Notes on a computed minibinder against a DUF1330 domain-containing protein

The target was a DUF1330 domain-containing protein from Actinomycetota, and the sequence used may be a single domain of it. The site posed a problem of mixed chemistry. Its helices offered a modest nonpolar patch around A18, L21, A22 and T25, bordered by acids (E14, E19, E26) and a base (K29). Nearby strands added F35 and two more bases, R38 and R53. A binder therefore had to cover small greasy surfaces while placing the right charge opposite each charged neighbor.

Target sequence: MAGYAIITTEVRDESKHAEFLAGVTEAVKAHGGKFLVRGGRTETVAGNWTPSRVAVIEFESYEEAIRWENSSELAAIKGLRDESADVSKIIVEGV

The binder was a helical minibinder of 93 residues. In the starting model, helix 5 supplied most of the contacts: R75, E76 and K87 formed salt bridges with the target's E14, R53 and E26, while E76, L79, I80, A83 and M84 lay against the helical surface. From helix 2, D23 paired with the target's K29 and touched T25.

Starting binder: HNLYSRLGPRERAMLAAADVYEDMLDYKDVSPEEAEAFKQRVLEVGSKGESAEDLLLAAKDLIKARIRKNAPNPREPLLIVDAMVRKLIKEAQ

Nothing here was measured in a laboratory; structures and binding effects alike were computed by a structure prediction model. Each trial was compared with the baseline, meaning the best design so far.

Trial 1 made the mutation K28→L in a loop of the binder, just after helix 2. K28 had no steady contact with the target. The K28→L variant, set against the baseline, was predicted to be a far stronger binder, and it became the new baseline. L28 made no steady contact either. Elsewhere, the binder's D26 gained a salt bridge with the target's R38, while K87 lost its own with E26. Removing a positive charge close to D26 may have left that acid freer to pair with R38, though this is only an inference.

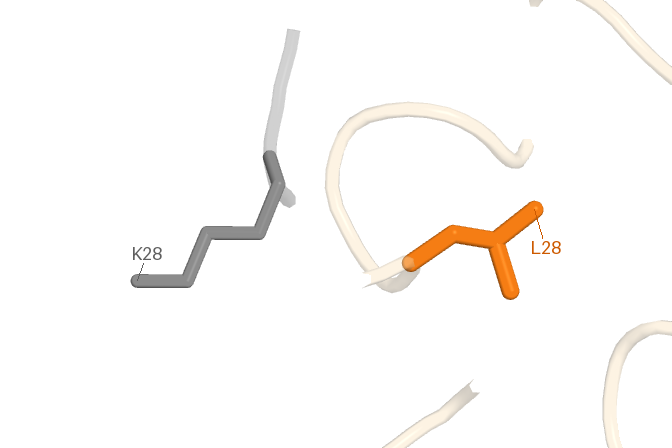
Close-up of K28→L, with the old binder laid onto the new pose, the old side chain gray and the new one orange; no target residue (blue in these views) is close enough to be drawn. In every panel, a dashed line is a polar contact in that particular model; the discussion ignores those that don't recur across predictions.

Trial 2 made the mutation Y27→E near the end of helix 2. Y27 had hydrogen-bonded to the target's R38 and rested against it. Carrying Y27→E, the binder was predicted to attach far less firmly, so the baseline stayed. The model reached no trustworthy placement for this variant, which left no new contacts to interpret. Losing the aromatic ring was a plausible cause.

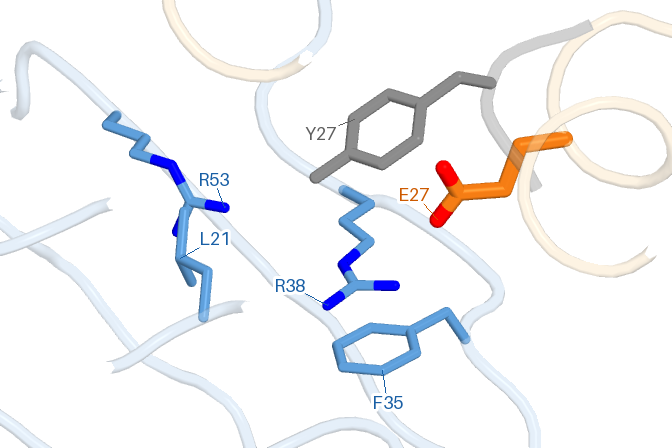
Close-up of Y27→E, laid onto the earlier design's pose, with target residues L21, F35, R38 and R53.

Trial 3 made the mutation L55→A in helix 4, at a position without steady target contact. The complex between the target and the L55→A variant was predicted to bind more tightly than the baseline, by a plain margin, and the mutation was carried forward. A55 touched nothing on the target, but D23 gained a backbone hydrogen bond to R38 and M84 settled against T25. How a smaller side chain in helix 4 led to those changes was not clear from the contacts.

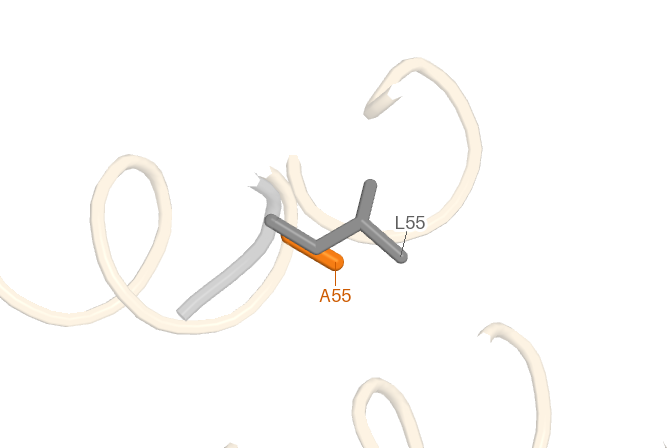
Close-up of L55→A; no target residue is close enough to be drawn.

Trial 4 made the mutation D23→T in helix 2. D23 had touched T25, formed a salt bridge with K29 and made a backbone hydrogen bond to R38. With D23→T on the binder, predicted binding was down against the baseline, which was kept. T23 still touched T25, but both other contacts were gone, and M84 no longer reached T25. The lost backbone hydrogen bond to R38 was one likely contributor.

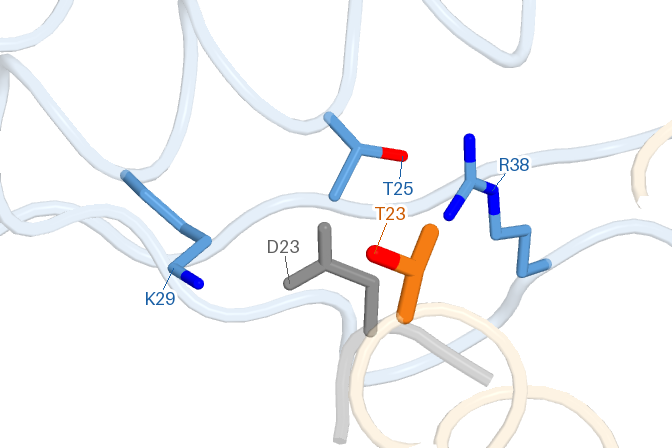
Close-up of D23→T, with target residues T25, K29 and R38.

Trial 5 returned to Y27→E, now on a baseline that included L55→A. Y27 again hydrogen-bonded to R38 and lay against it. Tagged Y27→E, the binder was predicted to bind the target far less readily, and the baseline stood. This time the pose could be read: E27 had only a slight contact with R38. The R38 contacts of D23 and D26 were lost, as was R75's packing against E14, although its salt bridge was not listed as lost. A83 gained contact with A18, and R86 gained a salt bridge with E19. An opposite charge near R38 evidently did not make up for the missing aromatic side chain in the model.

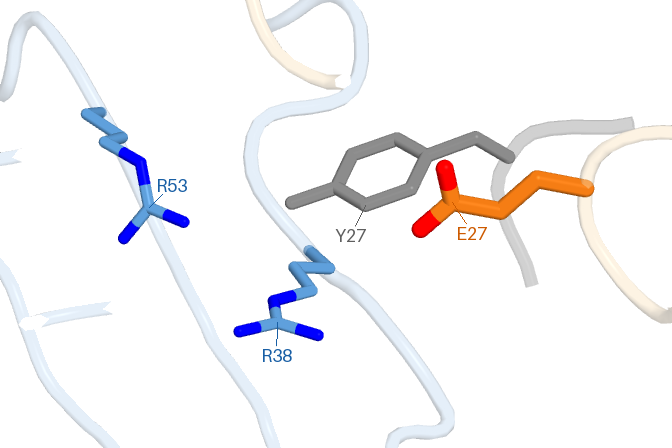
Close-up of Y27→E on the later baseline, with target residues R38 and R53.

Trial 6 made the mutation D23→H, at the helix 2 position that touched T25, K29 and R38. D23→H was predicted to be strongly unfavorable for binding, so it was not kept. H23 touched T25 and E26 and hydrogen-bonded to E26, but the contacts with K29 and R38 were lost, along with M84's contact with T25. The binder's D19 also came close to E26, a pairing of like charges. As with threonine, losing the backbone hydrogen bond to R38 probably hurt.

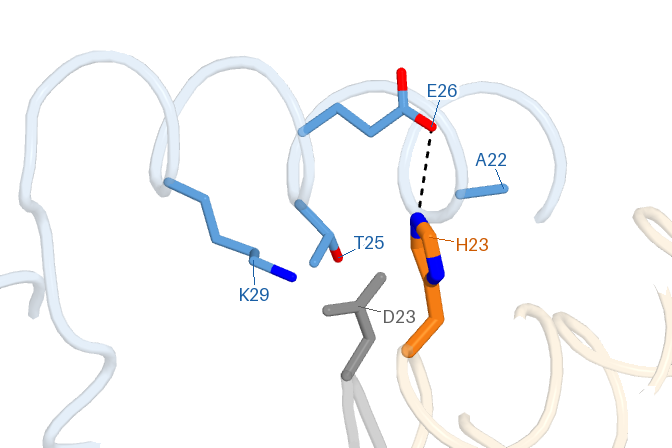
Close-up of D23→H, with target residues A22, T25, E26 and K29.

Trial 7 made the mutation Y27→A, again replacing the tyrosine that held R38. The Y27→A variant, set against the baseline, was predicted to be a far weaker binder, and the baseline was unchanged. No reliable pose emerged. Alanine has neither an aromatic ring nor a polar side chain group to offer R38, which probably explains the loss.

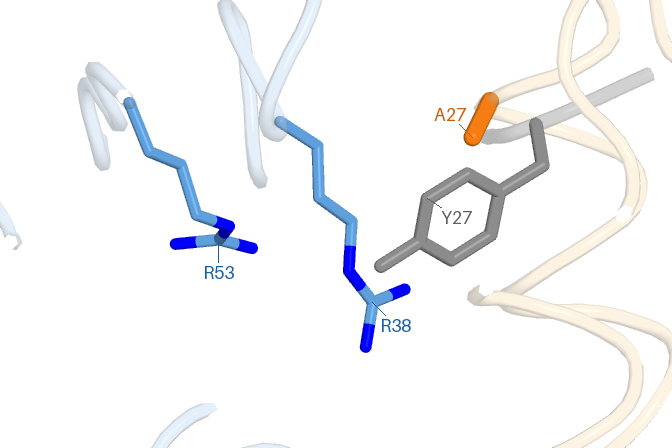
Close-up of Y27→A, laid onto the earlier design's pose, with target residues R38 and R53.

Trial 8 combined two mutations, D23→S in helix 2 and D29→K in the following loop. D23 had its contacts with T25, K29 and R38; D29 had no steady one. Carrying D23→S and D29→K, the binder was predicted to attach more firmly, and the pair entered the baseline. S23 kept the backbone hydrogen bond to R38 but gave up the contacts with T25 and K29, and K29 on the binder touched nothing steadily. Neither mutation was tested alone, so the gain could not be assigned to either.

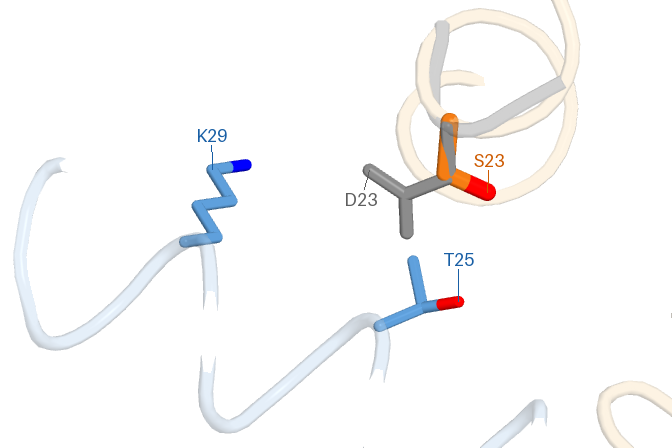
Close-up of D23→S, with target residues T25 and K29.

Trial 9 made the mutation G49→Y in a loop away from the target. The complex between the target and the G49→Y variant was predicted to bind far less tightly than the baseline, which was retained. Neither G49 nor Y49 had a steady target contact. Tyrosine is much bulkier than glycine, so a disturbance within the binder was possible, but the contacts did not show one.

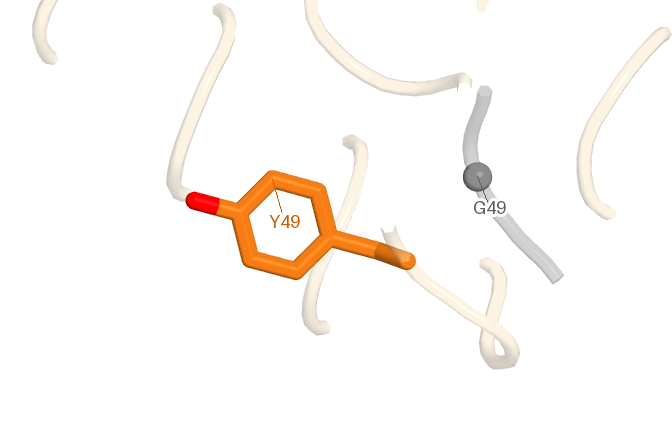
Close-up of G49→Y; no target residue is close enough to be drawn.

Trial 10 made the mutation L3→V in helix 1, where the leucine had no steady contact with the target. With L3→V on the binder, predicted binding was about flat against the baseline, and the mutation was not carried forward. V3 made no contact either; both side chains are nonpolar, so the change was a mild one.

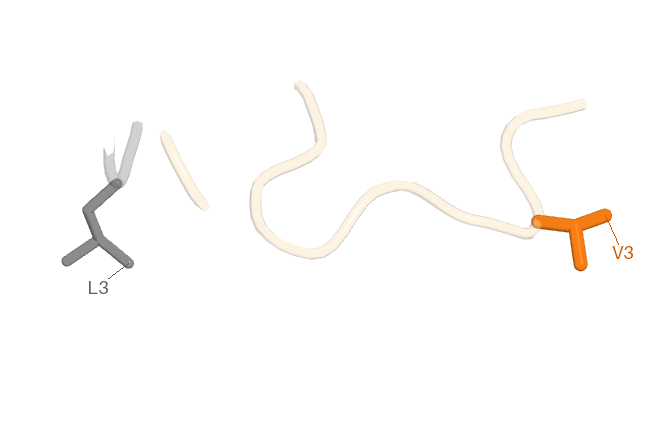
Close-up of L3→V, with the old binder laid onto the new pose; no target residue is close enough to be drawn.

Trial 11 made the mutation D26→P in helix 2, where D26 had formed a salt bridge with R38. Tagged D26→P, the binder was predicted to bind the target less readily, and the baseline held. P26 lay against F35, but the salt bridge was gone, and so was S23's backbone hydrogen bond to R38. Proline carries no charge to pair with R38, a likely part of the loss.

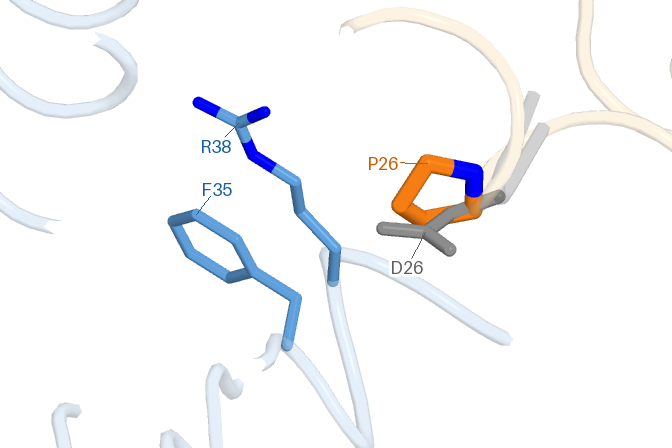
Close-up of D26→P, with target residues F35 and R38.

Trial 12 made the mutation R75→A in helix 5. R75 had lain against E14 and formed a salt bridge with it. R75→A was predicted to be strongly unfavorable for binding and was set aside. A75 had no steady target contact. Alanine is small and uncharged, so it probably left E14 without its partner.

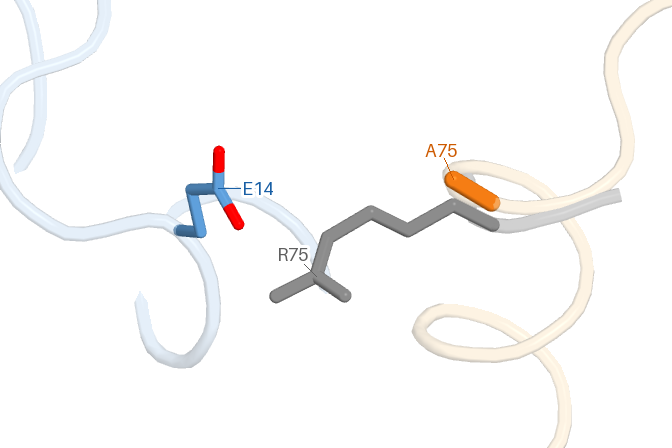
Close-up of R75→A, with target residue E14.

Trial 13 paired G49→Y with R66→E, a charge reversal in helix 4. Neither original residue had a steady target contact. The variant with G49→Y and R66→E, set against the baseline, was predicted to be a weaker binder, and the baseline remained. The new residues made no steady contact either. The drop was smaller than with G49→Y alone, but R66→E was never tested by itself, so its own effect stayed open.

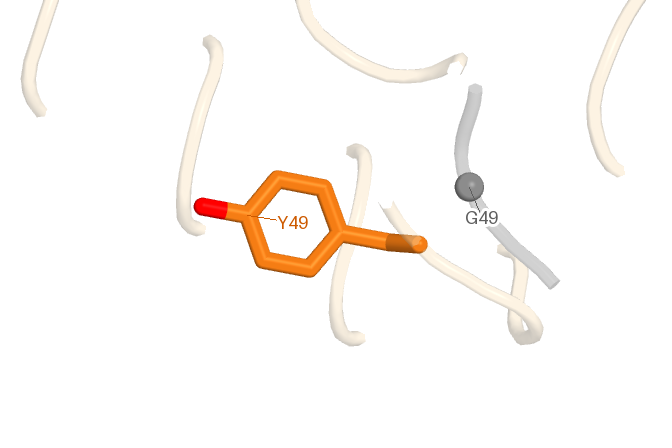
Close-up of G49→Y from the paired variant; no target residue is close enough to be drawn.

Trial 14 made the mutation S5→G in helix 1, at a position with no steady target contact. Carrying S5→G, the binder was predicted to attach with about equal firmness, and the baseline was left as it was. G5 also stayed clear of the target, consistent with the small effect.

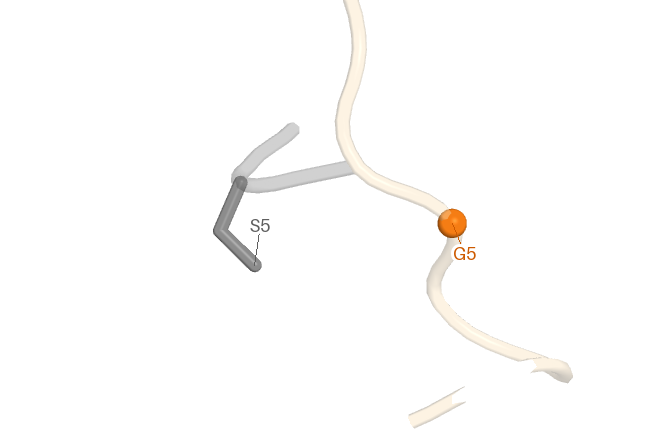
Close-up of S5→G, with the old binder laid onto the new pose; no target residue is close enough to be drawn.

Trial 15 made the mutation S47→G in helix 3, where the serine had no steady target contact. The complex between the target and the S47→G variant was predicted to bind about as tightly as the baseline, which did not change. G47 made no contact, so the interface offered no reason to expect a shift.

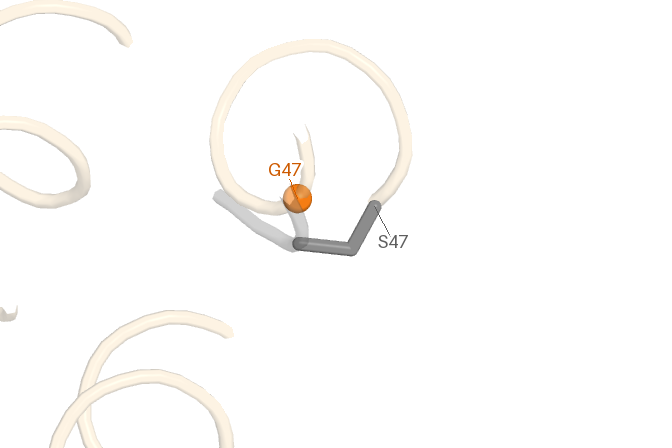
Close-up of S47→G; no target residue is close enough to be drawn.

Trial 16 made the mutation Y27→N, at the tyrosine that hydrogen-bonded to R38 and lay against it. With Y27→N on the binder, predicted binding was far down against the baseline, which was kept. N27 had only a faint contact with R38. D26 gave up its salt bridge with R38 and hydrogen-bonded to the backbone of F35 instead; S23's bond to R38 and R75's packing against E14 were lost too. Asparagine is polar but smaller and not aromatic, so polarity alone probably could not replace tyrosine.

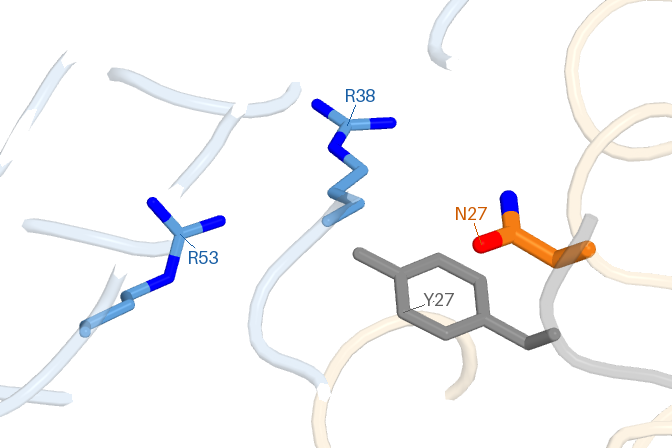
Close-up of Y27→N, with target residues R38 and R53.

The overall best was thus the baseline set in trial 8, carrying K28→L, L55→A, D23→S and D29→K. It was predicted to bind far better than the starting design, through a confidently modelled interface.

Final binder: HNLYSRLGPRERAMLAAADVYESMLDYLKVSPEEAEAFKQRVLEVGSKGESAEDALLAAKDLIKARIRKNAPNPREPLLIVDAMVRKLIKEAQ

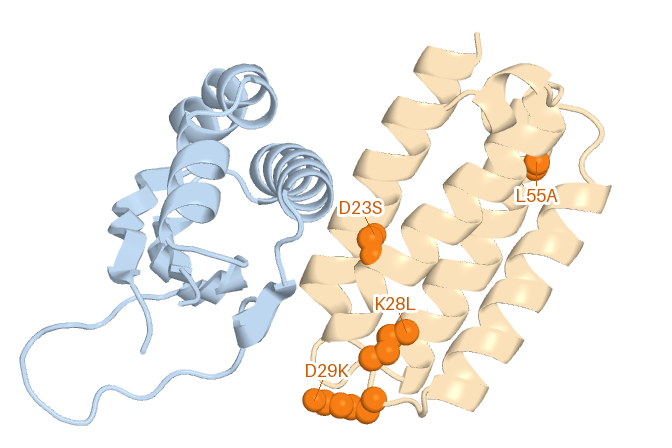
The whole final complex, with the target pale blue, the binder pale orange and the side chains that differ from the start shown as orange spheres.

What did this target want from a binder? The predictions favored a tyrosine at position 27, against R38: glutamate, alanine and asparagine all fell far short. No other aromatic residue was tried, so the separate worth of ring and hydroxyl remained unknown. They also favored a long, positively charged side chain at position 75, opposite E14, though alanine was the only replacement tested. At position 26 an acid suited R38, but proline changed both charge and backbone, so the value of the charge alone was not isolated.

Position 23 called for more caution. Threonine and histidine lost the backbone hydrogen bond to R38 and were predicted to be worse; serine kept it and did better, but only together with D29→K. The salt bridge with K29 was therefore not essential in that combination. Along helix 5, the model kept E76 near L21 and R53, L79, I80, A83 and M84 against the helical surface, and K87 paired with E26. These were sensible contacts to preserve, though none was tested by mutation.

Finally, residues without target contact still mattered. K28→L and L55→A were predicted to help, whereas a bulky tyrosine at G49 was best avoided. The changes at L3, S5 and S47 made little difference.